# Substitutions in a minibinder against stringent starvation protein B

The target is stringent starvation protein B from Rhodospirillales.

Target sequence: MPRQSLPYEQWLDEGLRGVIRRALSYAAEHGLPGQHHFYISFATAAADVEVPPEVRARYPSEMTIVLQHQFWDLVVEEDAFAVTLKFQGRSNRLKVPFAAVTAFGDPSVNFGLQLRTALRQRDADARNLAEEAATPSAEDGGTTAKAAAAGGKAQPAGQVIALDTFRKK

Starting binder: SLYKLHKRIFLSRKEMRKNGDYQIIPDTEAVKELTDLLEKGLIKGYSEIIYFIFDKDDATEEEFDKFFEEFEKKQ

Here is the predicted structure of the unmutated complex.
């Protein structure tokens, strides 16, 4: 029989996502009061994250954004938020599922939280990307590893993703 | 140390601001360390430091160091 345990960390993350959703909903409806400002880290490689291609190429594993002065059209849905930020001289529309969020903070009131299962999934995804980059198709012997099975995972070749993408280049 | 952590975030944002990208913090690991300390209640009252980091687009390292030193003196 497979081993089973209650997924308390997953349930905690689900509850904490509710806190993040409420904070973002407040900001979307009322703006940020006083000196409140948010920073939000999320795994750009996670499912259903929508960022412009140039942004994904530059931040292929994770990025941290700041909501303080210059953000627009913040829309909060049950399972995701969307926001427009200006960087690189252009407006960038991002859509981020709460499941992709790894950290949230509002330092104005000494508040911070981390999403434990999302952090583990980010680390696993980064490891898998490094393995795929390190083992091109020849390893499969007959194959091909069919470009089909691996094809959607290869980013442009100059962007081999490794765990140290979270560090300085 | 709190100085080193805040300095990493400051320098990370300063580099991005050279390109007009002040709404990104590329040193995600420093942000995670800061968030962990906030979550555990191990740092307090640093909102003035974060305000300086995020609001002062043209601050120099010397200005940051002076501001941090004065902040710590008040704590």
């Amino acid at each position: 029989m497979p081993r089973q345990s209650l997924p308390y960390e997953q349930w905690l993350d689900e509850g904490l996502r509710g806190v993040i959703r409420r904070a973002l909903s407040y900001a979307a409806e009322h703006g940020l009061p006083g000196q409140h400002h948010f920073y939000i880290s999320f795994a750009t490689a996670a499912a259903d994250v929508e960022v412009p291609p140039e942004v994904r190429a530059r931040y292929p594993s994770e990025m941290t954004i700041v909501l303080q002065h210059q953000f627009w059209d913040l829309v909060v849905e049950e399972d995701a938020f969307a926001v427009t930020l200006k960087f690189q001289g252009r407006s960038n529309r991002l859509k981020v599922p709460f499941a992709a969020v790894t950290a949230f903070g509002d330092p104005s009131v000494n508040f911070g939280l981390q999403l434990r299962t999302a952090l583990r999934q980010r680390d696993a995804d980064a490891r898998n990307l490094a393995e795929e980059a390190a083992t091109p198709s020849a390893e499969d012997g007959g194959t091909t590893a069919k470009a089909a099975a691996a094809g959607g995972k290869a980013q442009p070749a100059g962007q081999v993703i490794a765990l140290d993408t979270f560090r300085k280049k | 140390s709190l100085y080193k952590l805040h300095k990493r975030i400051f320098l990370s944002r300063k580099e991005m601001r050279k390109n007009g990208d002040y709404q990104i913090i590329p040193d995600t690991e420093a942000v995670k360390e800061l968030t962990d300390l906030l979550e555990k209640g191990l740092i307090k009252g640093y909102s003035e430091i974060i305000y300086f980091i995020f609001d002062k687009d043209d601050a120099t390292e010397e200005e940051f160091d002076k501001f941090f030193e004065e902040f710590e003196k008040k704590q």

All structures and changes in binding described here are computational predictions, not experimental observations.

## M16L, L38Y, G45L and Y46F

In the starting binder, our first parent, Leu38 rests against target Asn110, and the Gly45 backbone hydrogen-bonds to that same residue. Met16 grazes target Arg58 and Tyr59, while Tyr46 has no stable partner.

In silico, affinity declines relative to the parent, so the substitutions are dropped. No bound arrangement is reliably predicted, though replacing a flexible loop glycine could strain the backbone that reaches Asn110.

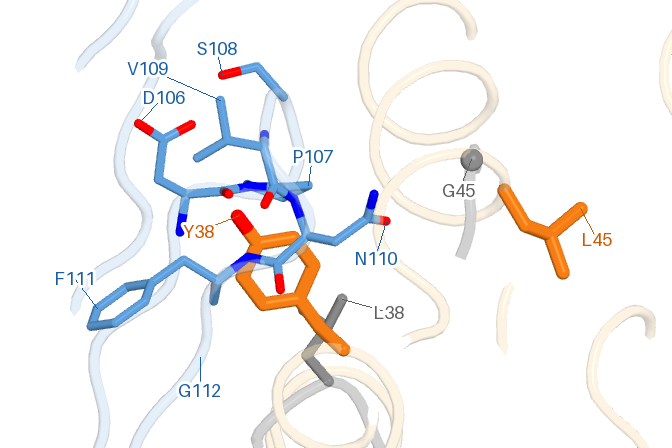
L38Y and G45L overlaid on the parent's pose near target Asn110, with old side chains gray, new ones orange and target residues blue. In every panel, a dashed line is a polar contact in that particular model; the text counts only contacts that most of the models share.

## D21T

Binder Asp21, in the loop before helix 2, lies against target Phe87 and Gln88 and hydrogen-bonds to the latter's backbone.

Placed in the parent, D21T seems unfavorable to predicted binding. The new contacts are uncertain, but a neutral, branched threonine may poorly replace a carboxylate as that backbone's partner.

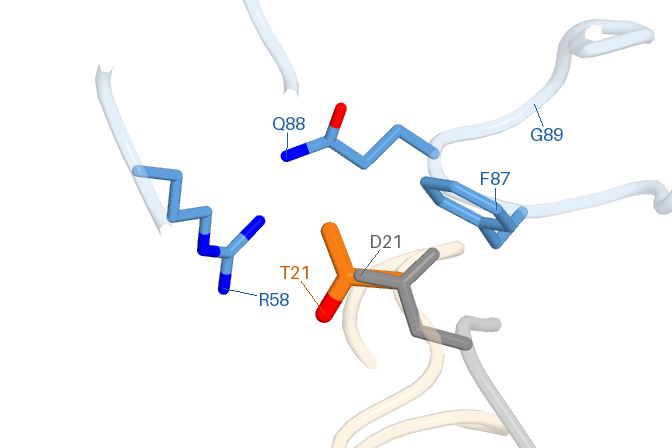
D21T overlaid on the parent's pose beside target Phe87 and Gln88.

## Y46V, S47R and Y51N

On binder helix 3, Ser47 contacts target Ser108 and Tyr51 brushes target Gln68. Tyr46, in the preceding loop, makes no lasting contact.

Against the parent, computed binding is judged about equivalent, and the parent stays. Val46 remains unengaged, Arg47 skims target Ser108 and Val109, and Asn51 just reaches target Gln35 and His37. Such marginal contacts may explain the tolerance.

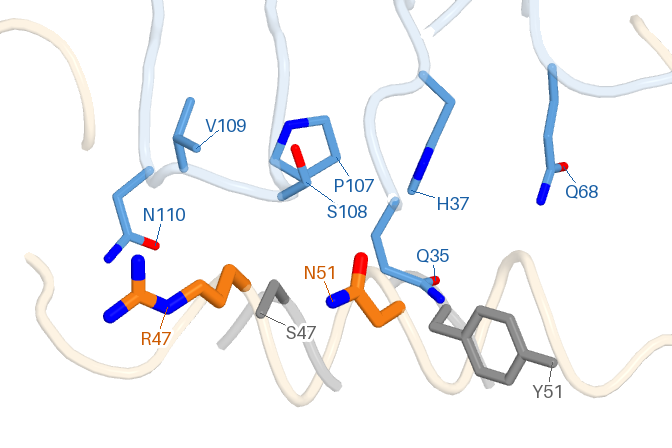
Y51N and S47R near target Gln35, His37, Ser108 and Val109.

## E39V

From binder helix 2, Glu39 lies across target Gly112 and Leu113 and hydrogen-bonds to the backbone of target Gln114.

Applied to the parent, E39V is predicted to disfavor binding. The variant cannot be placed with confidence; valine is shorter and nonpolar, so it presumably forfeits that hydrogen bond.

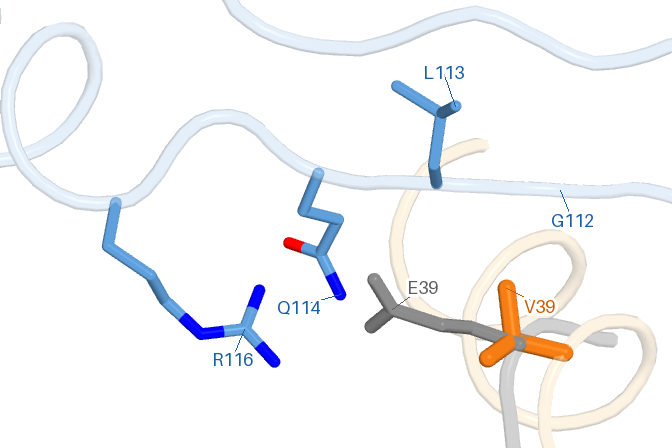
E39V overlaid on the parent's pose along target Gly112, Leu113 and Gln114.

## D21H

Histidine replaces binder Asp21, the residue that meets target Phe87 and bonds to the backbone of target Gln88.

With D21H in place, modelled binding falls. The geometry is unclear, but histidine and threonine differ greatly in shape and both lack the carboxylate, suggesting that the acidic group matters.

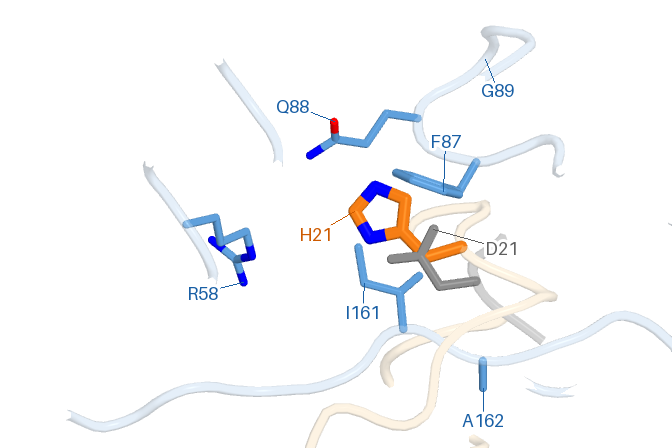
D21H beside target Arg58, Phe87 and Gln88.

## I25N, T28H and S47L

Binder Ile25 pairs its backbone with target Thr64 and leans on both that residue and Val66. Binder Thr28 touches target Glu62, and binder Ser47 touches target Ser108.

The variant's computed affinity drops below the parent's, and no dependable pose emerges. Asparagine may give up hydrophobic packing, or histidine may crowd the target, but the effects cannot be separated.

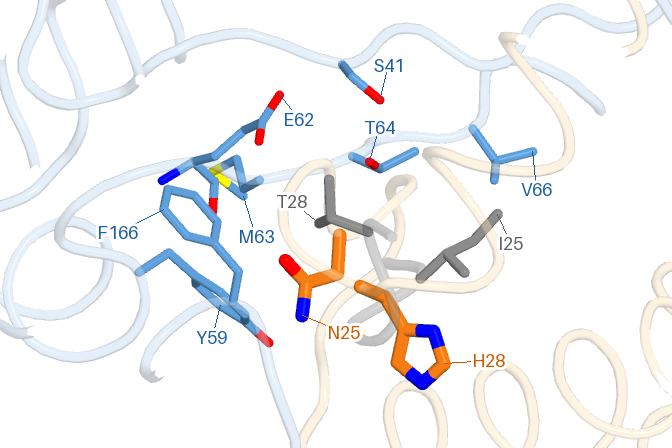
I25N and T28H overlaid on the parent's pose near target Glu62, Thr64 and Val66.

## G20S, D21L, K32R and I50V

Binder Gly20 skirts target Phe87 and Gln88, where Asp21 makes its hydrogen bond. Binder Lys32 forms a salt bridge with target Glu62, and Ile50 sits on target Pro107.

In the model, this set appears unfavorable to binding, and the interface is left unresolved. Losing Asp21 is a plausible cause, given the single substitutions there.

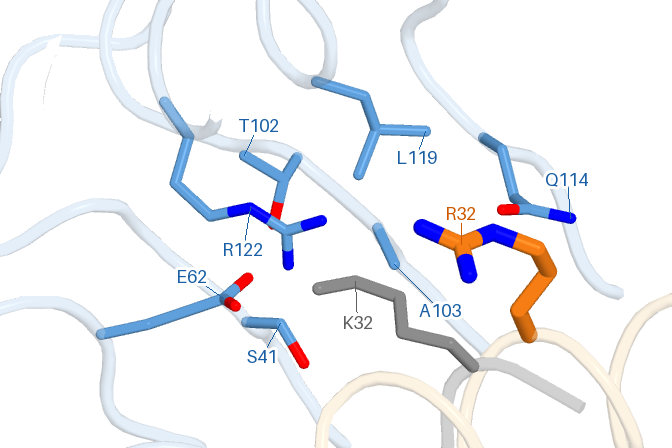
K32R overlaid on the parent's pose near target Glu62 and Arg122.

## D21S, E29W, E39P and I50S

Binder Asp21 and Glu39 both hydrogen-bond to the target backbone. Glu29 sits near the like-charged target Glu62, and Ile50 covers target Pro107.

Compared with the parent, predicted binding is judged worse. There is no trustworthy complex to inspect, but both hydrogen-bonding carboxylates are gone, and proline may also distort helix 2.

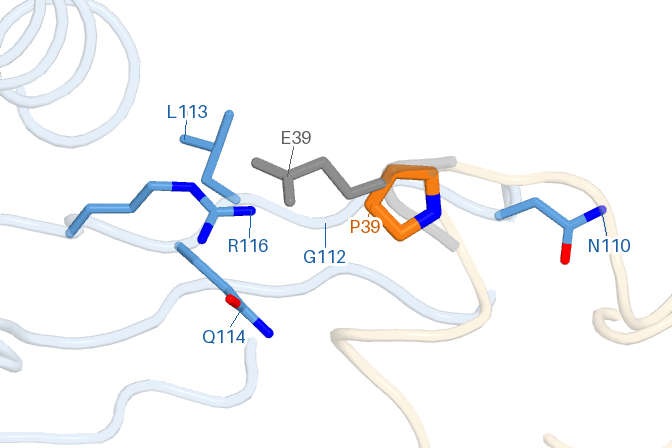
E39P beside target Gly112, Leu113 and Gln114.

## D36N

The parent is still the starting design, where Asp36 on helix 2 only brushes target Gln114.

Applied here, D36N favors predicted binding, and this variant becomes the parent. Asn36 settles against Gln114 and the pose shifts: binder Thr28 gains hydrogen bonds to target Thr64 and binder Lys32 packs against target Glu62, while binder Thr35 loses its packing with Gln114. A neutral amide is probably easier to hold against this surface than a carboxylate, which costs more to strip of water.

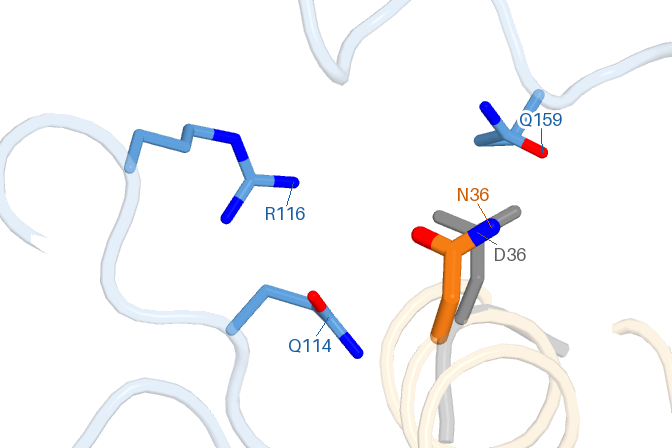
D36N near target Gln114 and Arg116.

## Q23V, I24W and L34N

In the new parent, Gln23 pairs its backbone with target Val66, hydrogen-bonds to target Gln70 and touches target Leu85. Ile24 nestles against target Tyr59 and Phe87, and Leu34 against target Tyr39.

With these substitutions in place, expected binding falls sharply. No clear binding mode is found. Tryptophan may overfill the space by the aromatic rings, and asparagine would make a poor hydrophobic partner for Tyr39.

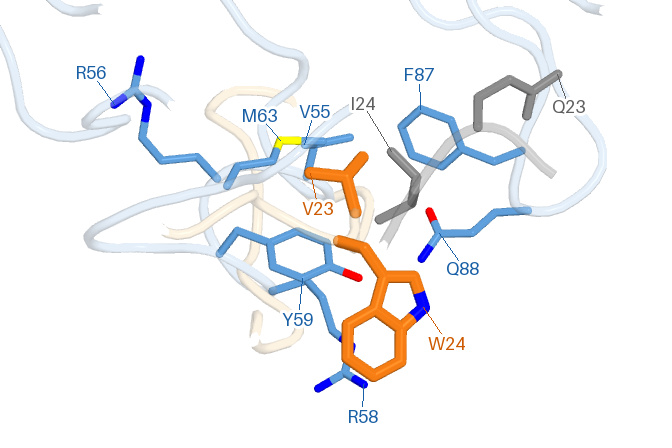
Q23V and I24W overlaid on the parent's pose near target Tyr59, Met63 and Phe87.

## L2F, Q23Y, T28S and K32R

Binder Gln23 hydrogen-bonds to target Gln70, Thr28 to target Thr64, and Lys32 pairs with the charge of target Glu62. Leu2 has no consistent contact.

In silico, affinity declines steeply relative to the parent. Without a reliable pose the cause stays open, although a rigid tyrosine ring could disturb the backbone pairing between position 23 and target Val66.

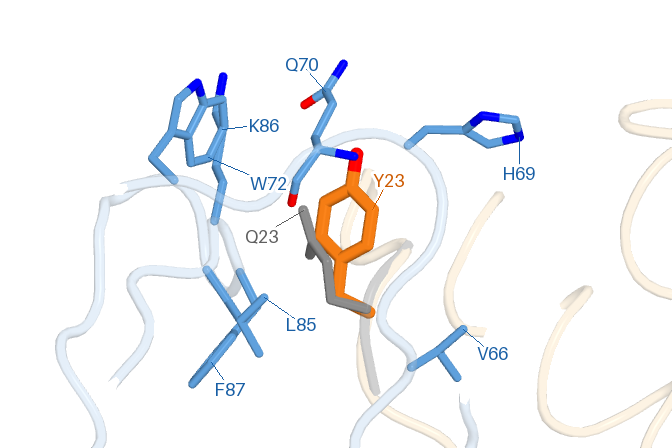
Q23Y among target Val66, Gln70, Trp72 and Leu85.

## G20K, E33D, L34M and E39Q

In this parent, Glu39 forms a salt bridge with target Arg116 alongside its bond to target Gln114. Leu34 meets target Tyr39, Gly20 grazes target Gln70 and Lys86, and Glu33 has no regular partner.

The combination seems unfavorable to modelled binding. Its contacts are undetermined, but glutamine cannot keep the salt bridge, which may account for part of the loss.

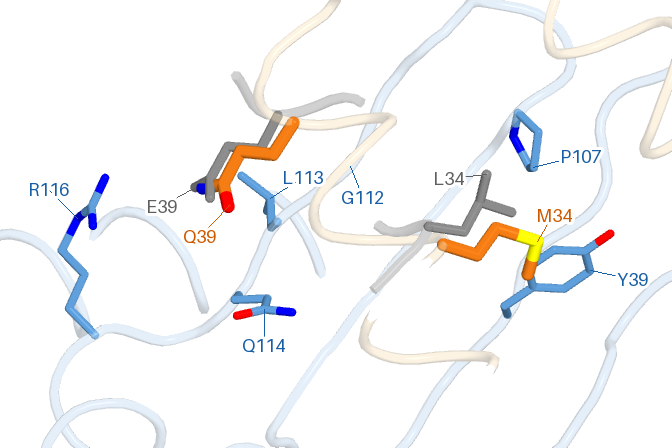
E39Q and L34M with target Tyr39, Gln114 and Arg116.

## R13V, L34V, L38K and F54L

Binder Phe54 spreads over target His37, Tyr39, Val66 and Gln68, with binder Leu34 also on Tyr39. Leu38 fits against target Pro107, Asn110 and Phe111, while Arg13 only just reaches target Gln68.

Set against the parent, computed binding is judged far worse, with no convincing placement on the target. Putting a charged lysine into a largely nonpolar patch could be costly, as could shrinking two of Tyr39's neighbors at once.

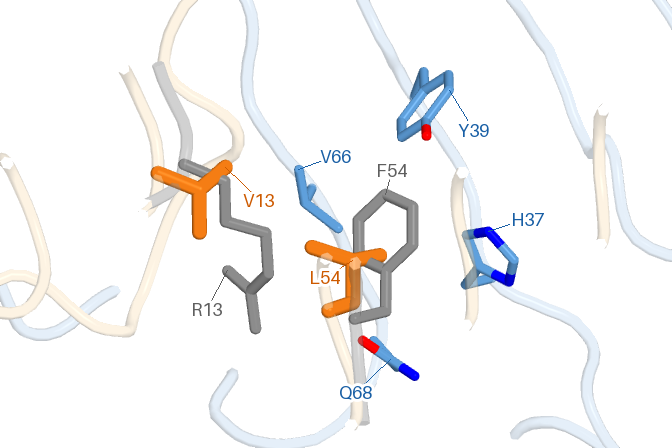
F54L and R13V overlaid on the parent's pose near target His37, Tyr39, Val66 and Gln68.

## L2V, E33D, L34F and K40R

Of these binder residues, only Leu34 makes a persistent contact, with target Tyr39.

Applied to the parent, the set is expected to disfavor binding, and the bound structure is uncertain. Phenylalanine may fit poorly beside Tyr39, though the other substitutions could affect the binder's own helices.

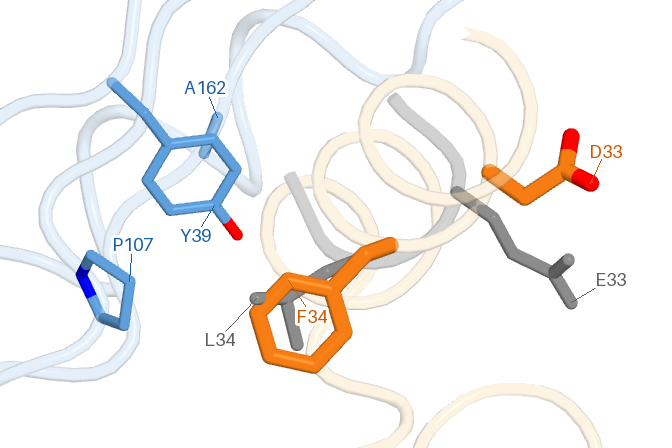
L34F and E33D with target Tyr39 and Pro107.

## D55N

Asp55, on binder helix 3, hydrogen-bonds to target Gln68 and His69.

With D55N in place, predicted binding falls. The model offers no firm pose; in this parent, the charged carboxylate may be a better hydrogen-bond acceptor than the amide.

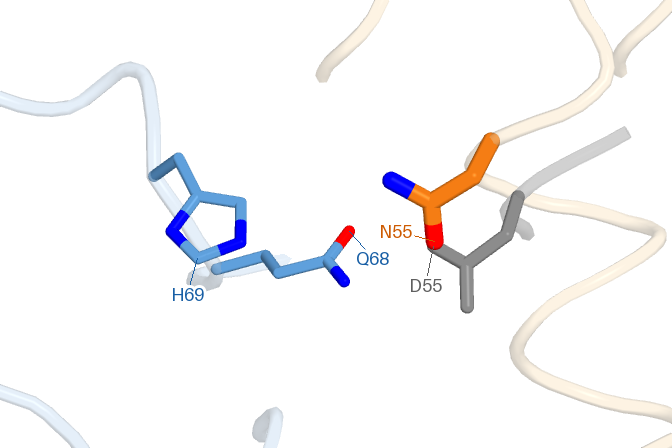
D55N beside target Gln68 and His69.

## P26K, E29D and L37F

Binder Pro26 lightly touches target Tyr59, Glu29 lies near the negative charge of target Glu62, and Leu37 makes no sustained contact.

Calculated affinity declines relative to the parent. The pose is ill-defined, and the old contacts do little to explain the result. Proline may help hold the binding loop in shape.

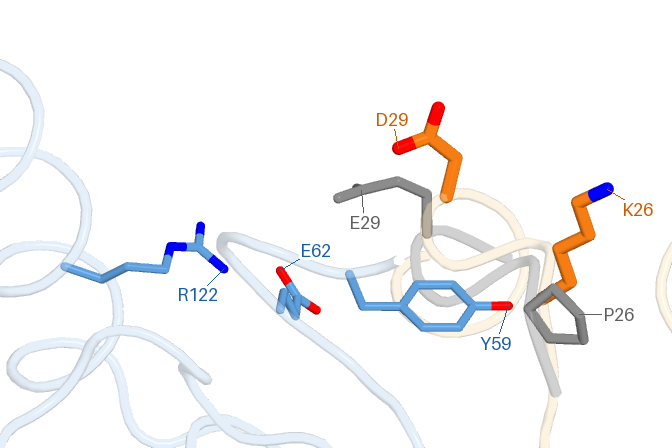
P26K and E29D near target Tyr59, Glu62 and Arg122.

## S47E, F54D and D55N

The parent still carries only D36N. On its helix 3, Ser47 has no stable contact, Phe54 covers target His37, Tyr39, Val66 and Gln68, and Asp55 bonds to target Gln68 and His69.

Together, the substitutions seem strongly favorable to predicted binding, and all are carried forward. Glu47 hydrogen-bonds to target Asn110, which loses its bond to binder Gly45. Asp54 hydrogen-bonds to His37 and Tyr39, Asn55 keeps the bonds to Gln68 and His69, and binder Arg13 now rests on Val66.

Histidine and tyrosine can both donate hydrogen bonds, which may be why a carboxylate suits this aromatic patch. Since D55N alone is unfavorable, the gain probably comes from the other substitutions or from the combination.

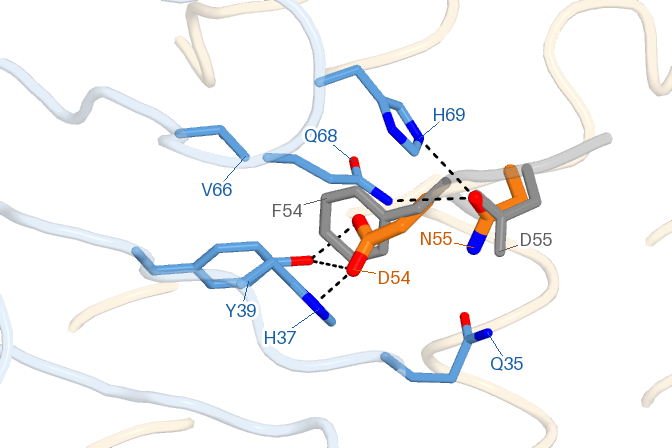
F54D and D55N facing target His37, Tyr39, Gln68 and His69.

## D21E, Q23A, T35I and L38M

In the updated parent, Asp21 and Gln23 bond to the backbones of target Gln88 and Gln70, respectively. Thr35 touches target Ala103 and bonds to target Gln114, while Leu38 lies on target Pro107, Asn110 and Phe111.

Against that parent, computed binding is judged better, and the set is kept. Glu21 preserves the Gln88 bond, and Met38 keeps leucine's partners. Ala23 gives up the Gln70 bond but still pairs with the backbone of target Val66 and touches target Leu85. Ile35 trades its hydrogen bond for packing across target Ala103, Phe104, Gly105 and Gly112. Elsewhere, binder Asn55 loses its bond to target His69, and binder Lys32 its backbone bond to Gln114.

Broader hydrophobic coverage of the target's strands by Ile35 is an attractive explanation, but no variant isolates it.

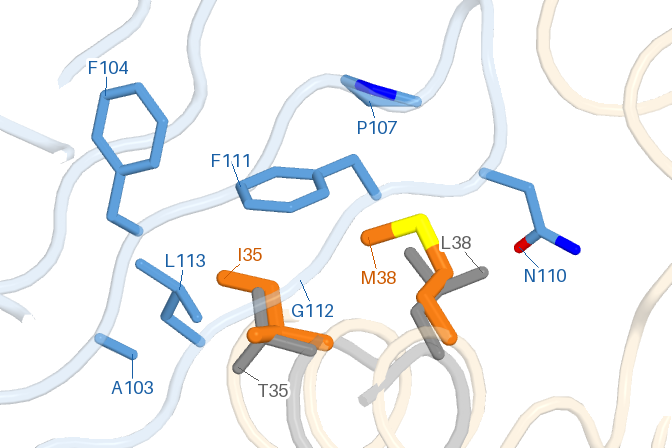
T35I and L38M against target Ala103, Phe104, Pro107 and Phe111.

## The resulting design and what the target favors

This last variant is the best overall, with predicted binding far better than the start's. It carries D21E, Q23A, T35I, D36N, L38M, S47E, F54D and D55N.

Final binder: SLYKLHKRIFLSRKEMRKNGEYAIIPDTEAVKELINLMEKGLIKGYEEIIYFIDNKDDATEEEFDKFFEEFEKKQ

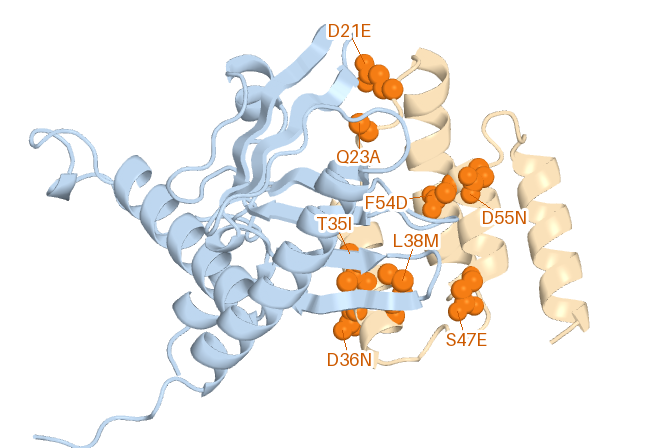
The final complex, with the target pale blue, the binder pale orange and side chains that differ from the start as orange spheres.

The predictions favor a binder loop whose backbone, at positions 23 and 25, pairs with target Val66 and Thr64. Alanine suffices at 23, isoleucines at 24 and 25 supply packing, and position 21 prefers an acidic residue for the backbone of target Gln88.

On helix 2, they favor threonine at 28 for target Thr64, lysine at 32 for target Glu62, a neutral amide at 36, and glutamate at 39 for target Gln114 and Arg116. Nonaromatic hydrophobic residues at 31, 34, 35 and 38 cover the target from Tyr39 across to Phe111. On helix 3, the best design offers carboxylates at 47 and 54 to target Asn110, His37 and Tyr39, with isoleucine at 50 on target Pro107.

The clearest things to avoid are removing the acid at binder position 21 or 39 and making D55N on its own. Bulky aromatics at 23, 24 or 34, asparagine at 25 or 34, and lysine at 38 also look unfavorable, though that evidence comes only from combined substitutions.